# A helical minibinder against a DUF4180 protein

The starting design was a helical minibinder of 94 residues that laid its first helix across the target, a DUF4180 domain-containing protein from the Bacteroidota/Chlorobiota group. Every structure and binding effect we discuss here was inferred by computation, and none was observed in an experiment.

The target sequence: MDVGIVHGADHAYVKGEAGHALVKNERDLIDLIGFCGEHHADRVLLFAENLPEKFFELSSGEAGMVLQKFANYRVKVAAVLPASLVRGKFGEFVCETNRGGQFRVFQSPDQAVQWLAAD

The starting binder: SEEEIKEEVKRLMRLMILIIWKSLKRIEKNKLSEEEIEEEIEELREELREYVEKLEEVAPDDEEVEEIREDVESIRSVEDIKELLEKIKRMVKQ

Folding the sequences together gives this model.
């Protein structure tokens, strides 16, 4: 599984490898969440290529299903996405989720990491 | 197959590790009172029972699964939670 563990002062997070597909199906998603548990991490940083294309097509239901699974296990997710993917209905969805504490989208990796490090 | 069963058992156990660890983290970080700890333990047992049921469906009569059931039902203290966490972690590594 193309991921690494990054240890911070108070929290560890799992970082997806940029440029690699990671969460292609439910099995991959469960394995990622299990990896979090095994390494005592409850925060995940993902890049656009780590997520399936249908994730960005809101009508597919993929984003809802993936994010609900992370939420069920209380795993926070930050996604670093190019602005071009944050448009239309998906962009409206991101505006809503960025007001919450479970999933946020950033264009800056540094900002995503800062958010994941916070309580 | 037997290998697929073992993989599914380990998958479920790794999810249990996350659930247990986060419960311990809440207890310690939030400095819960004795009453709040009792409530956390009750909620933890309920959540873990769902996973034990899945383990029993996947691997009926498995001795490790039976031991996990007994341990989950017997959680009464933070120390019990810590012991269960370490036990499941050892099981996953095998």
């Amino acid at each position: 599984m193309d991921v690494g563990i990054v240890h911070g002062a108070d929290h560890a997070y799992v970082k997806g490898e940029a440029g690699h597909a990671l969460v292609k199906n439910e099995r991959d998603l469960i394995d990622l969440i299990g990896f979090c548990g095994e390494h005592h991490a409850d925060r995940v940083l993902l890049f656009a290529e780590n997520l399936p294309e249908k994730f960005f097509e809101l009508s597919s239901g993929e984003a809802g299903m993936v994010l609900q699974k992370f939420a069920n296990y209380r795993v926070k997710v930050a996604a670093v996405l190019p602005a071009s993917l944050v448009r239309g209905k998906f962009g409206e969805f991101v505006c809503e989720t960025n007001r919450g504490g479970q999933f946020r989208v950033f264009q800056s990796p540094d900002q995503a990491v800062q958010w994941l490090a916070a309580d | 197959s037997e290998e697929e069963i073992k993989e599914e058992v380990k998958r479920l156990m790794r999810l249990m590790i996350l659930i247990i660890w986060k419960s311990l983290k809440r207890i310690e970080k939030n400095k819960l009172s004795e009453e709040e700890i009792e409530e956390e333990i009750e909620e933890l047992r309920e959540e873990l029972r769902e996973y034990v049921e899945k383990l029993e469906e996947v691997a009926p009569d498995d001795e490790e699964v039976e031991e996990i059931r007994e341990d989950v039902e017997s959680i009464r203290s933070v120390e019990d939670i810590k012991e269960l966490l370490e036990k499941i972690k050892r099981m996953v590594k095998q």

Let us walk along that first helix. At one end, binder R11 and R14 paired with target D31 and E38. In the middle, binder L15, I17, L18 and I19 covered a patch formed by target I30, I33, G37 and Y73. Further on, binder W21 lay against target H40, A41 and D42, while the binder's K22 and K25 paired with that aspartate and its K29 reached target D119. From helices 2 and 4, binder Y51 and K89 hydrogen-bonded to target Y73 and H40, respectively.

All mutations were in the binder. Each variant was built on, and compared with, the best design so far, which we call the reference.

## 1. K29R

We begin on helix 1, where K29 formed a salt bridge with target D119. With K29R, the predicted affinity for the target stayed about where it was. The arginine only grazed D119, which suggests that this peripheral bridge contributed little. The lysine was kept.

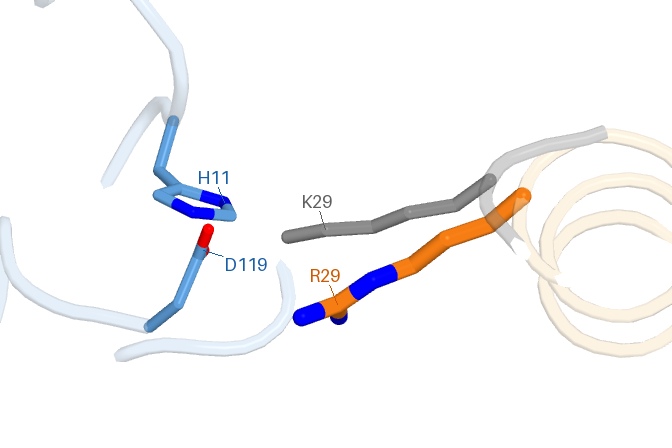
K29R beside target H11 and D119, with the old side chain gray, the new one orange and the target's residues blue. The close-ups each come from a single predicted structure, whose polar contacts are dashed; the description keeps to bonds found in a majority of the models.

## 2. R11A

Binder R11 lay against target R27 and I30 and paired with target D31. R11A left the binder a weaker one in the prediction, and was dropped. Alanine retained just a faint contact with I30. The salt bridge and the long side chain's packing were probably worth more than any relief from sitting near the positive R27.

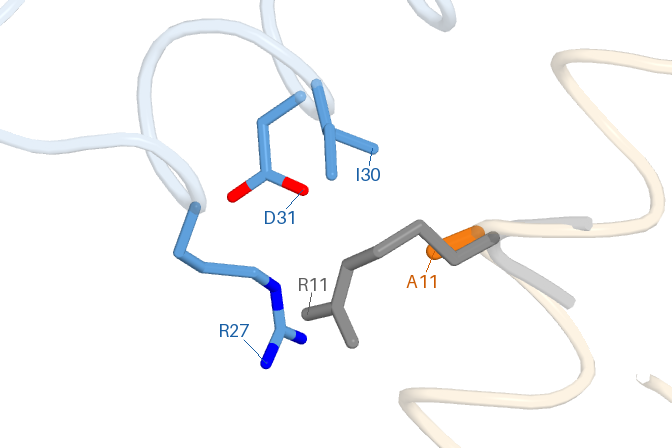
R11A with target R27, I30 and D31.

## 3. K25H

Binder K25 paired with target D42, close to the like charge of target R43. What K25H produced was weaker predicted binding, so the lysine stayed. Histidine made no lasting contact with the target. Being shorter and mostly neutral, it presumably lacked the reach and charge to engage this polar surface.

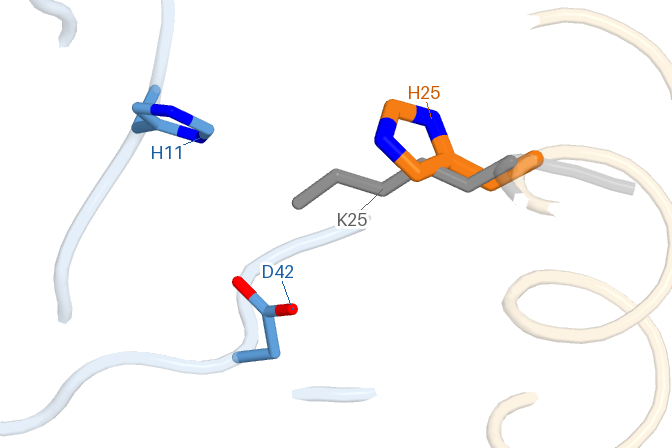
K25H near target H11 and D42.

## 4. R14Y, L18Q and K22Y

Here the mutations spanned helix 1. R14 had touched target D31, G34 and E38, L18 had covered target G37 and Y73, and K22 had held target D42 and R74. With R14Y, L18Q and K22Y, computed affinity fell sharply, and the variant was discarded. It could not be placed reliably on the target. Removing positive charges while making the greasy centre polar was a plausible cause, though we cannot apportion the blame.

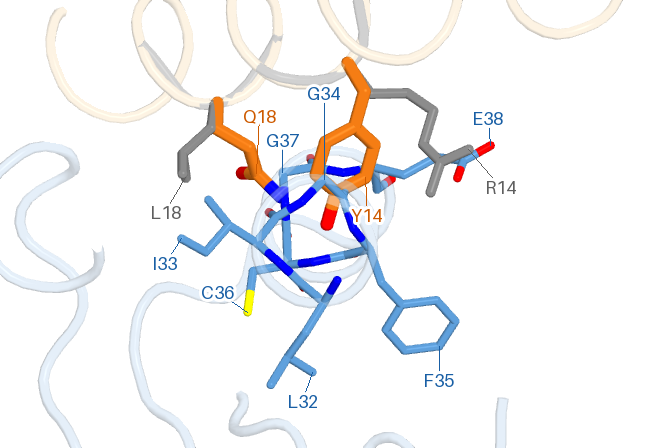
R14Y and L18Q near target I33, G34, G37 and E38, with the variant laid onto the earlier design's pose.

## 5. I17Y, W21S and Y51A

Binder I17 rested on target G37, W21 on the target loop from H40 to D42, and Y51 on target Y73. Together, I17Y, W21S and Y51A left a far weaker predicted binder, which went no further. No dependable binding mode emerged. Serine and alanine removed broad aromatic surfaces, and the new tyrosine may have crowded the target helix.

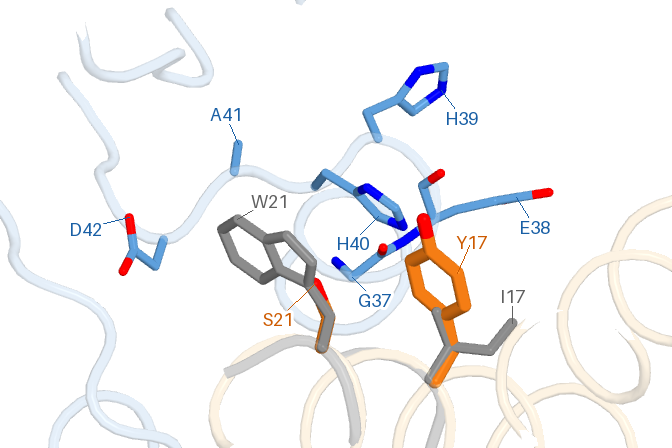
W21S and I17Y near target G37, H40, A41 and D42, with the variant laid onto the earlier design's pose.

## 6. R14Q, I19A and K22R

Binder R14 had paired with target E38, I19 had touched target Y73, and K22 had paired with target D42. What R14Q, I19A and K22R produced was much weaker modelled binding, so the starting design remained the reference. The variant's position was uncertain, leaving only chemistry to guide us: glutamine gave up a charge and alanine gave up nonpolar surface, whereas arginine preserved the lysine's charge.

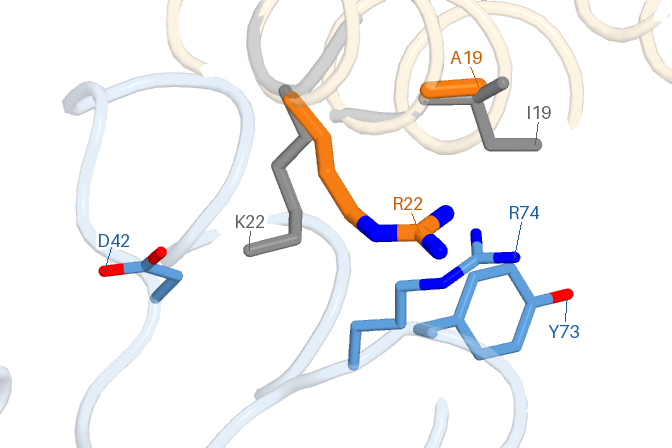
K22R and I19A near target D42, Y73 and R74, with the variant laid onto the earlier design's pose.

## 7. Y51H

Now we move to helix 2, where binder Y51 lay against target Y73 and hydrogen-bonded to it. With Y51H, predicted affinity rose greatly, and this variant became the reference.

Histidine kept both kinds of contact, so the local interactions alone did not explain the gain. Elsewhere, binder E47 acquired a salt bridge with target R74, and binder K25 was no longer close to target R43. One reading is that the smaller ring let helix 2 settle more comfortably while still offering a hydrogen bond.

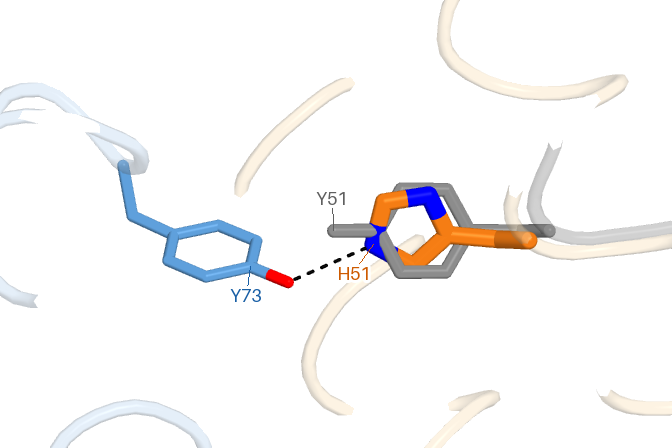
Y51H beside target Y73.

## 8. R14M

In the new reference, binder R14 lay over target G34 and E38. R14M left the binder far weaker by prediction, and arginine was retained. Methionine touched the same residues, and binder K25 again approached target R43. Since the packing survived, the likely loss was electrostatic: a neutral side chain cannot complement a helix face bearing the acidic D31 and E38.

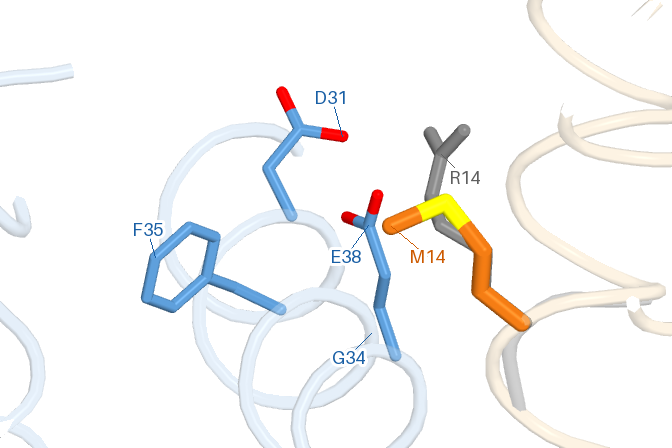
R14M with target D31, G34, F35 and E38.

## 9. R11H, L15Q and L18A

Binder R11 paired with target D31, L15 nestled among target I30, I33 and Y73, and L18 covered target G37 and Y73. What R11H, L15Q and L18A produced was much weaker computed binding, and the set was rejected.

The binder shifted on the target. Its new histidine hydrogen-bonded to D31, the glutamine touched only I30, and the alanine met I33 and Y73. Binder E8 found target R27, but binder I19 lost target Y73, and W21 slid from target H40 toward C36 and G37. The leucines may have helped hold the helix in register.

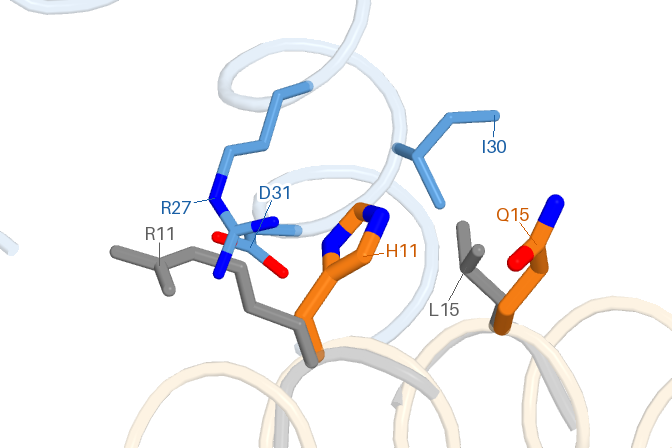
R11H and L15Q near target R27, I30 and D31, with the old binder laid onto the new pose.

## 10. R11F, L18V and K89H

Besides R11 at target D31 and L18 over target G37 and Y73, this variant changed binder K89, which by now only brushed target H40. With R11F, L18V and K89H, predicted affinity dropped steeply, and the reference stood. The complex was too uncertain for us to read contacts. Phenylalanine cannot form a salt bridge, and valine is shorter than leucine and less suited to a helix; either could have mattered.

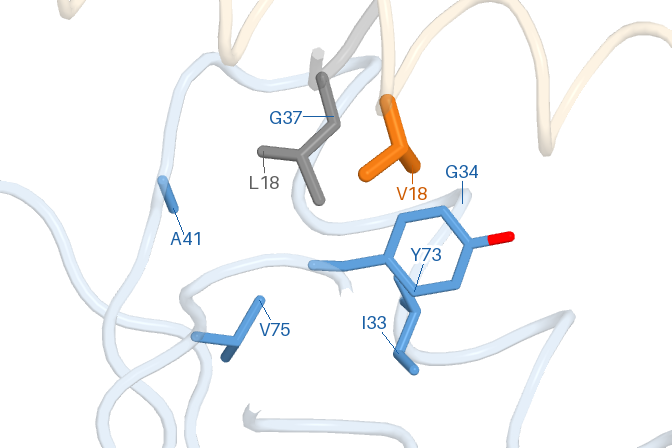
L18V with target I33, G37, A41 and Y73.

## 11. L18R, K22L and H51W

These positions surrounded target Y73: binder L18 and H51 touched it, while K22 held the backbone of neighbouring target R74 and paired with target D42. L18R, K22L and H51W left a much weaker predicted binder and were not carried forward. No convincing arrangement was found. Charge had moved into the nonpolar centre and away from an aspartate, and a bulky ring had replaced a compact one, each a possible mismatch.

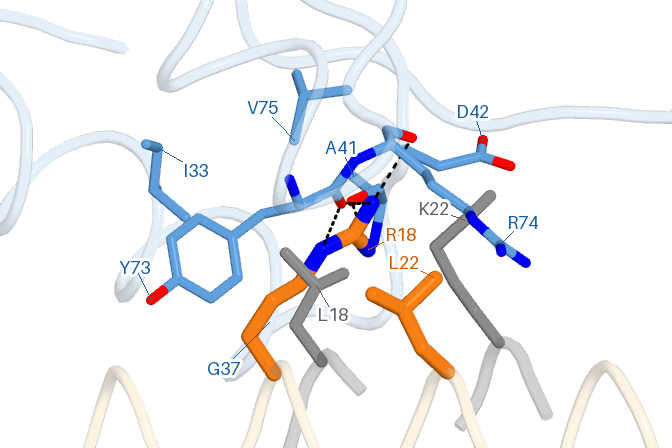
L18R and K22L with target G37, D42, Y73 and R74.

## 12. L15F

Binder L15 sat between target I30, I33 and Y73. What L15F produced was far weaker predicted binding, so leucine stayed. This single mutation was enough to leave the binder without a trustworthy placement. Phenylalanine is hydrophobic too, so we may infer that shape mattered, with the rigid ring fitting poorly where a branched side chain had fitted well.

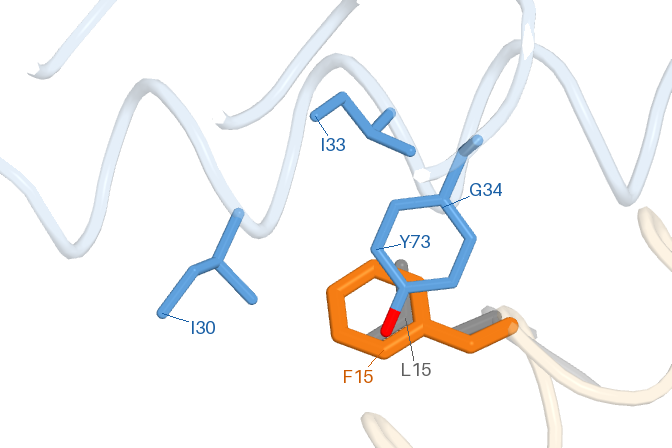
L15F among target I30, I33, G34 and Y73.

## 13. W21F, K29R and D62G

Binder W21 spanned target H40, A41 and D42, K29 paired with target D119, and D62, in a binder loop, had no regular target contact. With W21F, K29R and D62G, modelled affinity fell, and the variant was set aside.

Phenylalanine lost A41, while the arginine paired with target D10 and D119. Binder K25 gained a hydrogen bond to target H11 but neared target R43. The smaller ring was a reasonable suspect, although the glycine could also have loosened the binder.

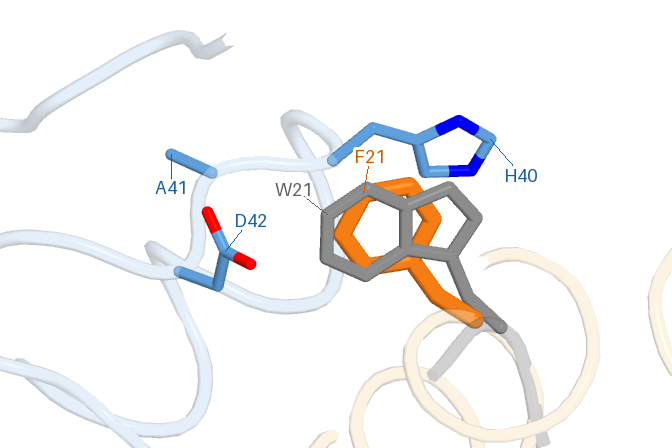
W21F against target H40, A41 and D42.

## 14. R11Q, L15V and L85V

Binder R11 paired with target D31, L15 touched target I30, I33 and Y73, and L85 on helix 4 skimmed target H40. R11Q, L15V and L85V left the binder far weaker in the calculation, and none was kept.

Glutamine held D31 through a hydrogen bond, V15 lost both isoleucines, and V85 lost touch with the target. Binder L18 also came away from Y73. A thinner hydrophobic centre and the missing salt bridge probably outweighed a regained hydrogen bond between binder K89 and H40.

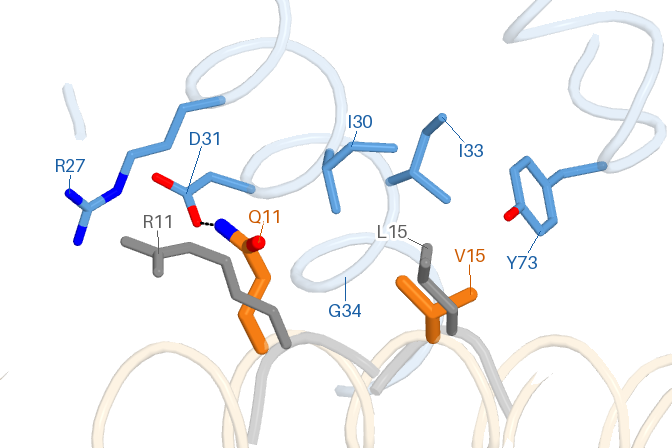
R11Q and L15V with target I30, D31, I33 and Y73.

## 15. R11Q, I17V and K89R

Binder R11 lay along target R27, I30 and D31, I17 rested on target G37, and K89 was at the fringe of target H40. What R11Q, I17V and K89R produced was weaker predicted binding, leaving the reference unchanged.

Glutamine kept only D31, valine made glancing contacts around G37, and the new arginine leaned on H40. Binder R14 also lost target E38. The slacker grip along the target helix may explain the decline.

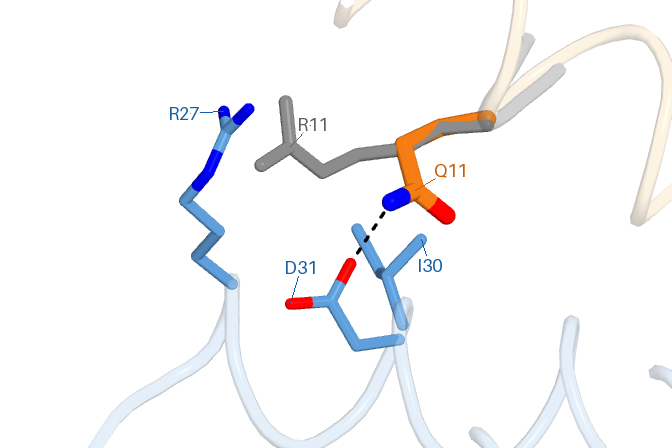
R11Q with target R27, I30 and D31.

## 16. K29R, E43R and K89E

These mutations lay around the rim. Binder K29 paired with target D119, binder E43 on helix 2 had no persistent target contact, and K89 grazed target H40. With K29R, E43R and K89E, predicted affinity rose, and this variant became the reference.

R29 hydrogen-bonded to the backbone of target D10, and E89 to target H40. Binder R43 and K22 now sat near the like charge of target R74, hardly an obvious benefit. The new hydrogen bonds may have helped, but K29R alone had made little difference earlier, and no single mutation can take the credit.

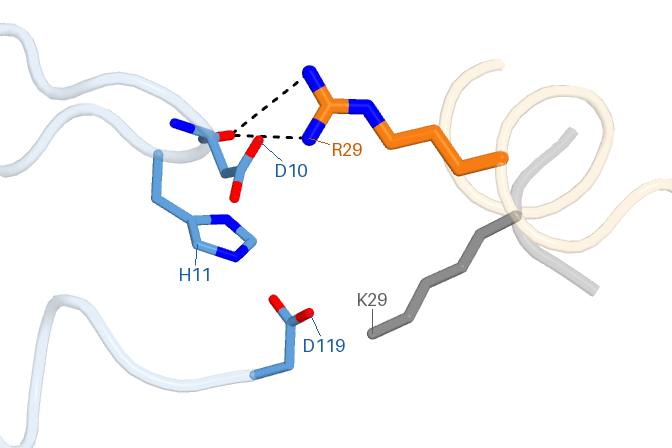
K29R near target D10, H11 and D119.

## 17. K22R

Binder K22 paired with target D42 and hydrogen-bonded to the backbone of target R74, near that residue's positive charge. K22R left an about equally good binder by prediction, and was not adopted. Arginine preserved the D42 bridge and touched R74, without the backbone bond or the close like charge. Binder E47 lost its bridge to R74. Keeping the pairing with D42 was perhaps what counted most.

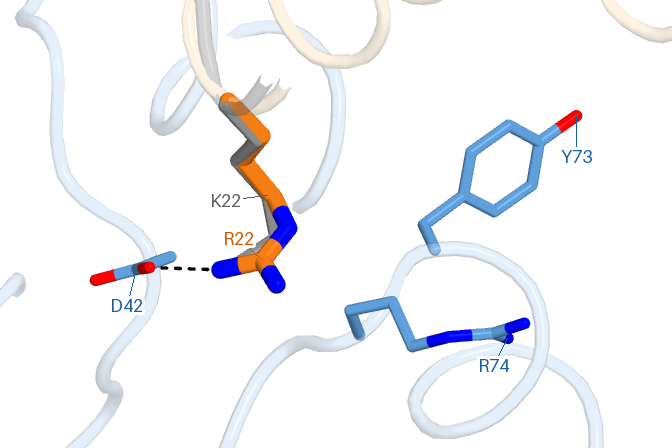
K22R with target D42, Y73 and R74.

## 18. K25R

Binder K25 hydrogen-bonded to target H11 and paired with target D42, near target R43. What K25R produced was essentially unaltered predicted binding, so lysine remained. Arginine kept H11, gave up D42 and took the target D10 backbone, which binder R29 released. This looked like an even exchange, possible for a long, positive side chain though apparently not for histidine.

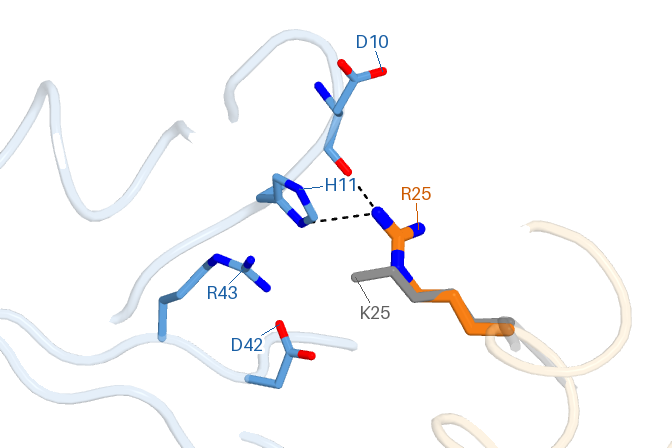
K25R with target D10, H11, D42 and R43.

## What this target wants from a binder

The best design was variant 16, carrying K29R, E43R, Y51H and K89E. Its predicted binding was far better than that of the start, and its interface was modelled with confidence.

The final binder: SEEEIKEEVKRLMRLMILIIWKSLKRIERNKLSEEEIEEEIERLREELREHVEKLEEVAPDDEEVEEIREDVESIRSVEDIKELLEKIERMVKQ

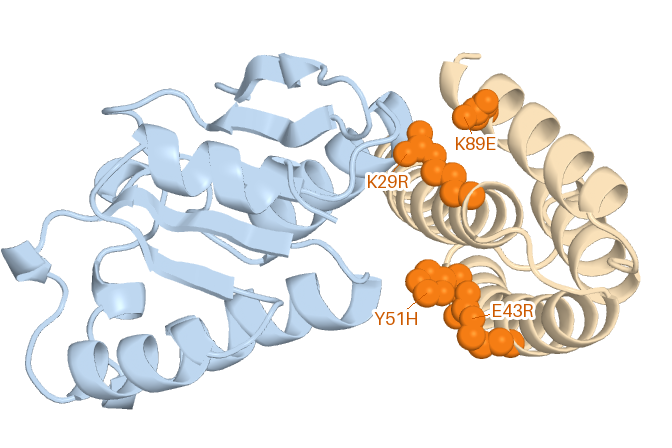
The whole final complex, with the target pale blue, the binder pale orange and the side chains that differ from the start as orange spheres.

The predictions favored a hydrophobic centre of the right size on binder helix 1, with L15 fitted among target I30, I33 and Y73. They also supported keeping binder I17, L18, I19 and the broad ring of W21, although those were changed only in combinations.

Around that centre, they favored long, positive binder side chains: arginine at 11 and 14 facing target D31 and E38, and either lysine or arginine at 22 and 25, by the target loops bearing D42 and H11. At binder position 51, a compact histidine against target Y73 was the clearest single gain. Binder R29, R43 and E89 were favored as a set.

What the predictions counselled against was an aromatic ring at binder position 15, the loss of positive charge at 11, 14 or 25, and combinations that shrank the central side chains or made them polar.